The binder, a nanobody, covers a surface of helices and loops on a bacterial DUF433 domain-containing protein, where acidic side chains lie among hydrophobic ones. All structures here are modelled, so every effect on binding is a prediction, not a measurement.

Target: MSKLERIVFDPEVCGGSPVIRGSRYPVELLLDLLAAGLPVTEILDDHPELTADDLLAVIEYGVVGAYRRSLVRH

Starting binder: DVQLQESGGGSVQAGGSLTLSCTASGLIYSIPFIGWYRQAPGKERELIATITSSGIIFYKDSVQGRFIITRDNTGDNTKSTVTLQMNRLKPEDTAVYYCNTKSRSSKKRTWGQGTRVTVSS

Backbone model:
């Protein structure tokens, strides 16, 4: 089941970059932390406002972006 | 690997400003982010601001609009400095401030020693 509905674009938040709904957490921040090797549990400890589903949405967002980039480039 | 050192703490009256620095040395391209944390007496350590190597910045609501995090990588490849400009300080900002990262190479969280900030009314 897609969790992408948890990700919104609000021009008054982070310059319109994607954020977690109801928050100011940029998706790119969370992707950077995951790529740095922080487990979900460590990220949630630092950011108790977030849920595991929010981080799953971030991962899905990255996967969808990679897929779209693959289709365009050949 | 990576070493972190904080500086710039001190005492100031409410409404004042301080600038903290976090100097990272060693394999600085292994640093994916620098986070600022603080721990007030009797409270848990909390993250208050983060800047990533790609330049993404995050602030907790309690400091948004008053604190400014910046990164300077214009030196050599062995040093990077992240500053936290703290404006309109309040007694509630009194804490020991730490910077932290998780090195890509060692996969361990690296903490500095902390720098004390005291804000008096």
């Amino acid at each position: 089941m897609s969790k992408l509905e948890r990700i919104v674009f609000d021009p008054e938040v982070c310059g319109g970059s994607p954020v977690i709904r109801g928050s100011r957490y940029p998706v790119e921040l969370l992707l950077d932390l995951l790529a740095a090797g922080l487990p979900v549990t460590e990220i949630l400890d630092d950011h108790p406002e977030l849920t595991a589903d929010d981080l799953l949405a971030v991962i899905e967002y990255g996967v969808v972006g990679a897929y779209r980039r693959s289709l365009v480039r050949h | 690997d990576v070493q972190l050192q904080e500086s710039g703490g001190g005492s100031v009256q409410a409404g004042g400003s301080l600038t903290l620095s976090c100097t990272a040395s060693g394999l600085i391209y292994s640093i994916p982010f620098i986070g600022w944390y603080r721990q007030a007496p009797g409270k848990e350590r909390e993250l208050i601001a983060t800047i990533t190597s790609s330049g993404i910045i995050f602030y907790k609501d309690s400091v948004q609009g008053r604190f400014i995090i910046t990164r300077d990588n214009t030196g050599d490849n062995t040093k990077s400095t992240v500053t936290l400009q703290m404006n309109r300080l309040k007694p509630e900002d009194t804490a020991v401030y730490y910077c932290n990262t998780k090195s890509r190479s060692s996969k361990k969280r690296t903490w500095g020693q902390g720098t004390r900030v005291t804000v008096s009314s």

Numbering is sequential along each chain, not an antibody scheme. Mutated positions belong to the binder, and the residues they contact belong to the target. The starting binder is the first running best.

## Variant 1

F to Y at position 33 (against L33 and L38), T to I at position 52 (hydrogen-bonded to D32) and F to W at position 58 (against Y25, L29 and H47): keep or toss?

Toss; predicted binding worsens. Y33 retains its contacts, while W58 loses L29. I52 reaches L29 but cannot hydrogen-bond to D32, and binder S54 also loses its bond there. Leaving that acid without these partners may be the cost.

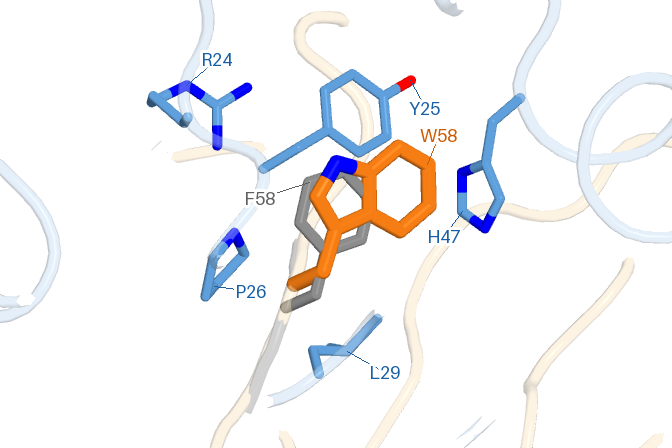
F to W at position 58 near Y25, L29 and H47, with the old side chain gray, the new orange and target residues blue. Here and below, any dashes link polar atoms that lie close in one sampled model; the text goes by what most predictions agree on, which may be fewer bonds.

## Variant 2

Does binding survive I to K at position 56 (against E28 and L29), F to W at position 58 (against Y25, L29 and H47) and K to F at position 102 (touching L38, salt-bridged to E42)?

Yes, and it is predicted to improve, making this the running best. K56 adds a salt bridge to E28, W58 adds P26, and F102 trades its salt bridge for contact along G37, L38 and P39. Broader aromatic coverage may help, though no mutation is isolated.

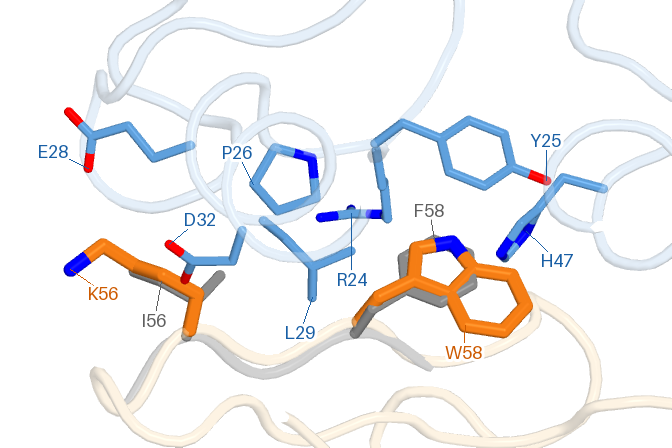
W58 and K56 near Y25, P26, E28, L29 and H47.

## Variant 3

Should we expect worse binding from S to N at position 30 (no steady contact), P to A at position 32 (against A36), K to V at position 56 (salt-bridged to E28) and R to S at position 104 (grazing A35 and A36)?

No, about the same, so the running best stands. V56 rests against P26, E28 and L29, while S104 meets A36 and A32 only brushes it. The salt bridge from position 56 appears dispensable.

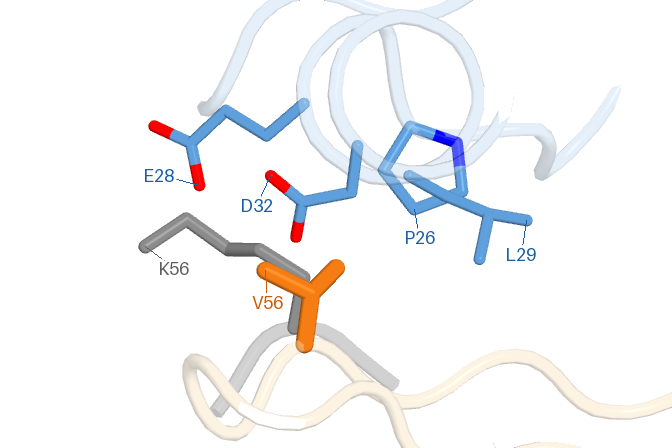
K to V at position 56 near P26, E28 and L29.

## Variant 4

Which way does affinity shift with P to T at position 32 (against A36), S to G at position 54 (hydrogen-bonded to D32) and R to E at position 109 (salt-bridged to E42 and D46)?

Downward; predicted affinity drops sharply. The model cannot place this binder reliably, so its contacts are unknown. Repulsion between E109 and the target's acids is a plausible contributor.

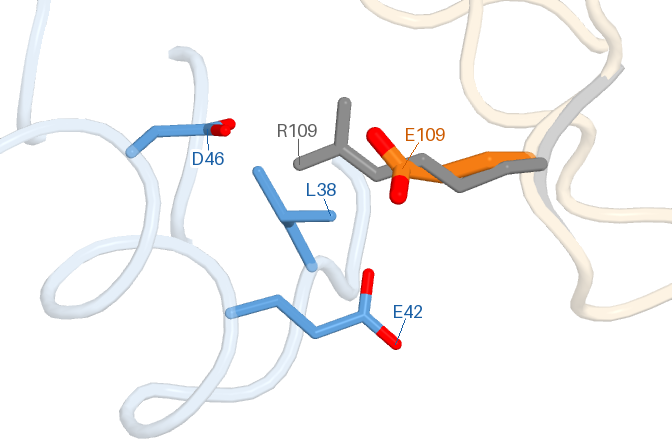
R to E at position 109 near E42 and D46, laid onto the earlier design's pose.

## Variant 5

S to R at position 54 (hydrogen-bonded to D32), K to V at position 56 (salt-bridged to E28), F to W at position 102 (along G37 to P39) and R to S at position 104 (grazing A35 and A36): keep or toss?

Keep; predicted binding improves, and this becomes the running best. R54 bridges both E28 and D32, V56 adds P26, and W102 hydrogen-bonds to the G37 backbone. V56 and S104 appeared in the neutral variant 3, which points toward R54 or W102.

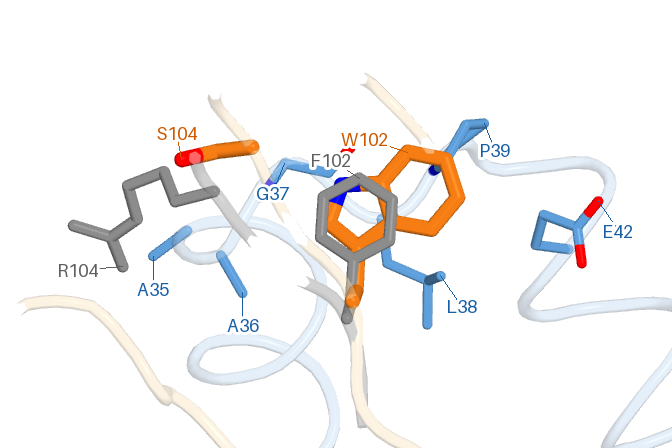
W102 and S104 near A36, G37, L38 and P39.

## Variant 6

Does binding survive R to S at position 54 (bridging E28 and D32), V to I at position 56 (against P26, E28 and L29), W to Y at position 102 (bonded to G37) and S to R at position 104 (grazing A36)?

No, it is predicted to weaken greatly. I56 preserves its contacts and R104 meets A36, but Y102 lacks the backbone bond. S54 offers only a hydrogen bond to D32, so lost charge pairing probably contributes.

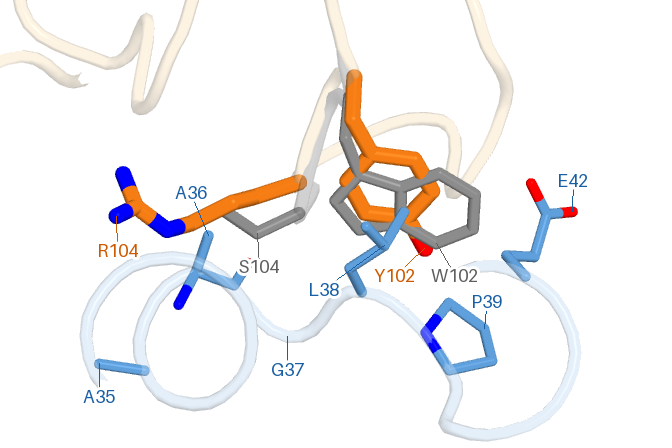
Y102 and R104 near A36, G37, L38 and P39.

## Variant 7

Should we expect worse binding from R to S at position 54 (bridging E28 and D32), V to I at position 56 (against P26, E28 and L29), and, without steady contacts, I to M at position 34 and S to T at position 106?

Yes, worse than the running best. M34 and T106 stay off the target and I56 matches valine's contacts. The missing salt bridges are again suspect, although binder W102 also loses its bond to G37.

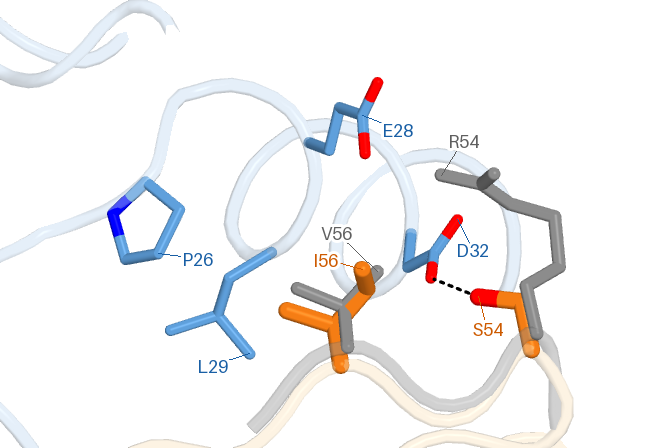
I56 and S54 near P26, E28, L29 and D32.

## Variant 8

Which way does affinity move with I to M at position 34 (no steady contact), R to S at position 54 (bridging E28 and D32), W to F at position 58 (against Y25, L29 and H47) and W to Y at position 102 (bonded to G37)?

Downward; affinity is expected to drop. F58 and Y102 both preserve the tryptophans' contacts, this time including the G37 bond, which leaves S54 as the likeliest cause.

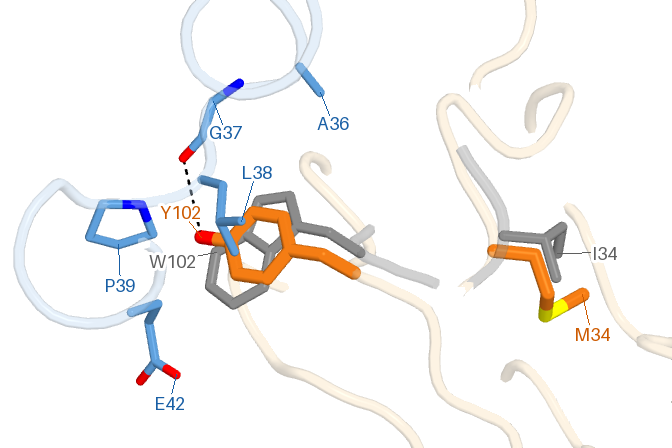
Y102 and M34, with target G37, L38 and P39.

## Variant 9

P to V at position 32 (against A36), F to G at position 33 (against L33, A36 and L38), Y to I at position 59 (backbone-bonded to R24) and R to D at position 109 (bridging E42 and D46): keep or toss?

Toss; predicted binding is far worse, and no dependable pose emerges. Removing a ring from the leucines and placing an acid near other acids could each do harm.

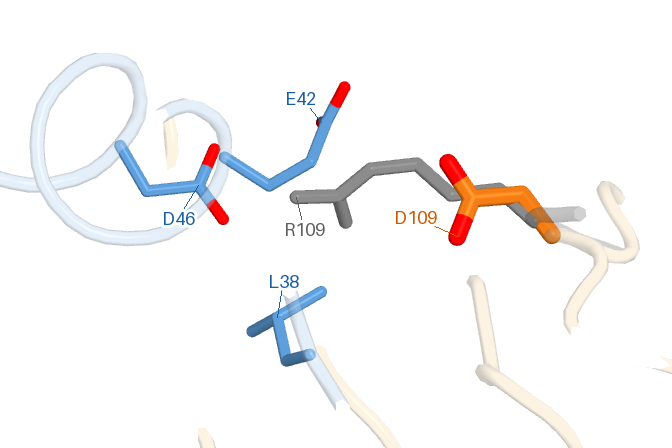
R to D at position 109 near E42 and D46, laid onto the earlier design's pose.

## Variant 10

Does binding survive R to S at position 54 (bridging E28 and D32), W to F at position 58 (against Y25, L29 and H47), W to F at position 102 (bonded to G37) and S to V at position 105 (no steady contact)?

No, it weakens in the model. Both phenylalanines cover the same residues, though F102 cannot donate the bond to G37. Every variant reverting R54 to serine has fallen behind, suggesting that its salt bridges matter.

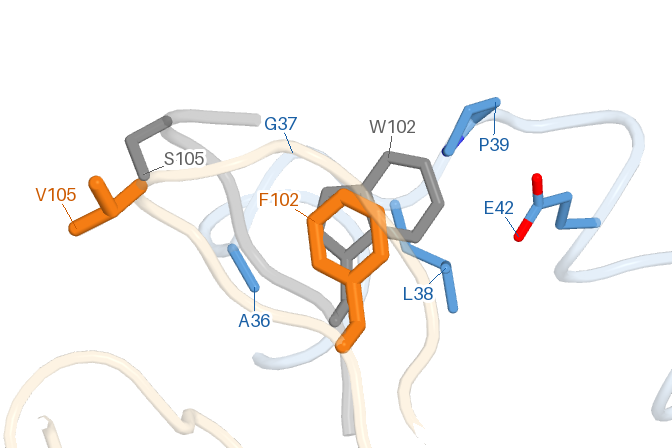
F102 and V105, with target G37, L38 and P39.

## Variant 11

Should we expect worse binding from P to A at position 32 (against A36), W to F at position 102 (bonded to G37), and, without steady contacts, I to M at position 34 and S to V at position 105?

No, it should bind better, and it becomes the running best. F102 shifts onto A36, G37 and L38, binder S104 settles against A36, and binder K107 hydrogen-bonds to that residue's backbone. CDR3 may sit more snugly, but the contacts do not reveal which mutation is responsible.

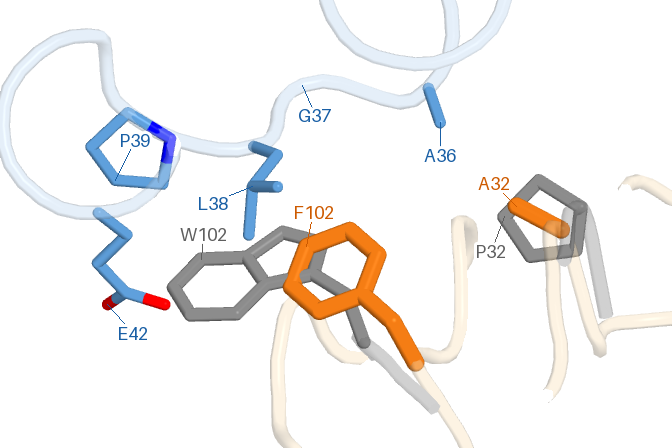
F102 and A32 near A36, G37 and L38.

## Variant 12

Where does affinity go with F to L at position 33 (against L33 and L38), S to K at position 104 (against A36) and R to G at position 109 (bridging E42 and D46)?

Downward; predicted affinity drops. The new leucine keeps both contacts, but K104 only skims A36 and G109 makes no lasting contact. The lost salt bridges probably count most.

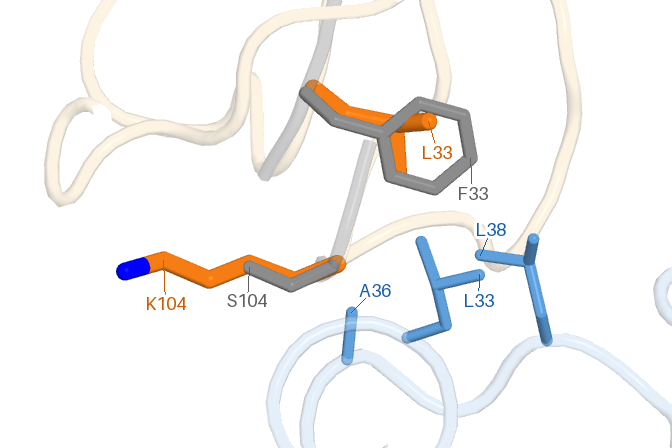
Binder L33 and K104 near target L33, A36 and L38.

## Variant 13

A to D at position 32 (grazing A36), T to R at position 50 (grazing L29), F to Y at position 102 (along A36 to L38) and S to G at position 104 (against A36): keep or toss?

Toss; modelled binding worsens, even though R50 gains D46 and H47 and Y102 bonds to G37. Binder K107 loses its bond to A36. Putting charges against hydrophobic residues, the new aspartate at A36 and R50 at L29 and L33, may outweigh the gains.

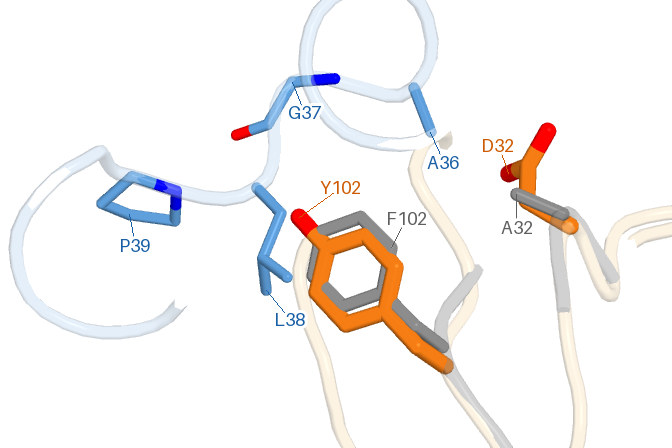
Binder Y102 and D32 near A36, G37 and L38.

## Variant 14

Does binding survive T to R at position 52 (hydrogen-bonded to D32), S to M at position 104 (against A36) and R to H at position 109 (bridging E42 and D46)?

No, predicted binding falls steeply, with no trustworthy placement. Arginine may be too bulky at position 52, and shorter, mostly neutral histidine is probably a poor partner for the acids.

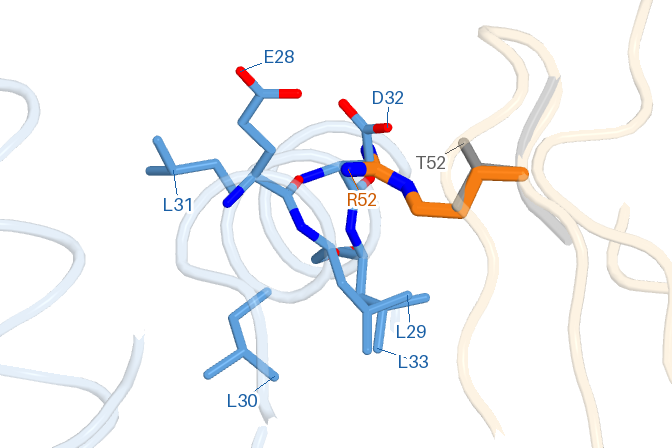
T to R at position 52 near L29, D32 and L33, laid onto the earlier design's pose.

## Variant 15

Should we expect worse binding from F to E at position 33 (against L33 and L38), V to Q at position 56 (against P26, E28 and L29), F to H at position 102 (along A36 to L38) and R to K at position 109 (bridging E42 and D46)?

Yes, far worse. Q56 and H102 form new hydrogen bonds, but E33 leaves L38 and sits near the like-charged D46. K109 bridges only D46, and binder Y37 loses that acid. Repulsion and reduced hydrophobic cover likely combine.

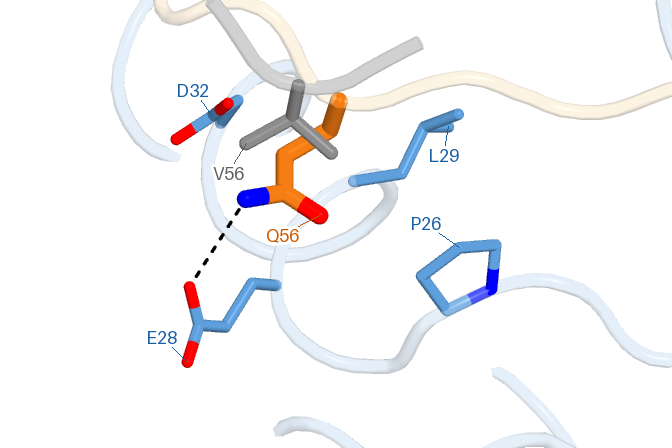
V to Q at position 56 near P26, E28 and L29.

## Variant 16

Which way does affinity shift with F to I at position 33 (against L33 and L38), F to P at position 102 (along A36 to L38), S to R at position 104 (against A36) and K to F at position 107 (bonded to A36)?

Downward, and steeply, in the prediction. R104 takes over the A36 bond and F107 reaches P39, but I33 leaves L38 and P102 touches only L38. Losing both rings around that leucine may explain the drop.

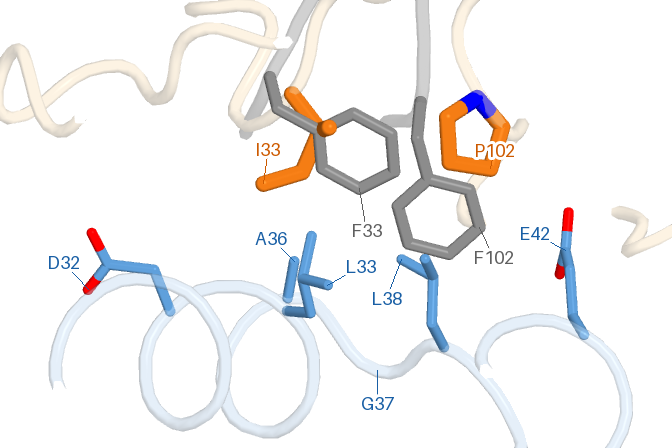
I33 and P102 near L33, A36, G37 and L38.

## Variant 17

F to Q at position 33 (against L33 and L38), F to M at position 102 (along A36 to L38) and R to Q at position 109 (bridging E42 and D46): keep or toss?

Toss; predicted binding is much worse. All three new side chains gather at D46, leaving A36, G37 and E42 behind, and binder R54 loses E28. Neutral hydrogen bonds seem a poor substitute for rings and salt bridges.

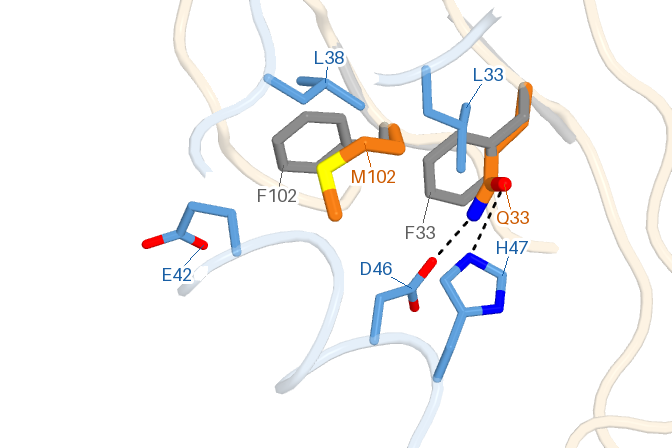
M102 and Q33 near L33, L38, D46 and H47, with the old binder laid onto the new pose.

## What the target wants

Variant 11 is the overall best, predicted to bind far better than the start, with moderate confidence in its interface. It carries A32, M34, R54, V56, W58, F102, S104 and V105.

Final binder: DVQLQESGGGSVQAGGSLTLSCTASGLIYSIAFMGWYRQAPGKERELIATITSRGVIWYKDSVQGRFIITRDNTGDNTKSTVTLQMNRLKPEDTAVYYCNTFSSVSKKRTWGQGTRVTVSS

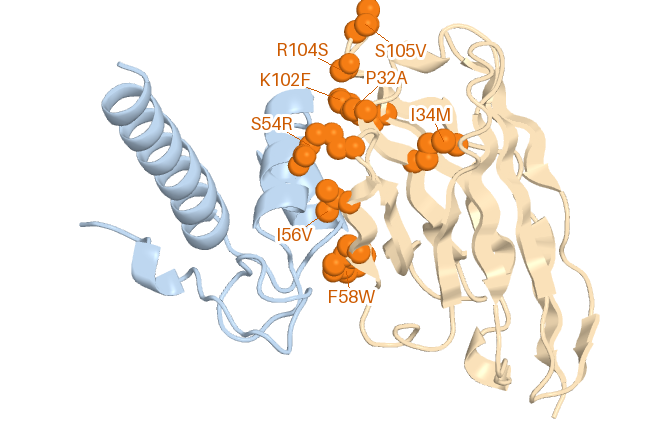
The final complex, target pale blue and binder pale orange, with side chains that differ from the start as orange spheres.

The predictions favor arginine at binder positions 54 and 109, facing the acid pairs E28/D32 and E42/D46, supported by hydrogen bonds from T52 to D32 and Y37 to D46. They favor aromatic rings at position 33 over L33 and L38, at position 58 over Y25, L29 and H47, and at position 102 along A36 to L38. Valine suits position 56, and S104 and K107 fit beside A36.

Because mutations came in groups, these preferences are inferences. The predictions argue against acids at positions 33 and 109, giving up either arginine, replacing T52 with a larger side chain, and exchanging the rings at positions 33 and 102 for polar groups, even ones that add hydrogen bonds.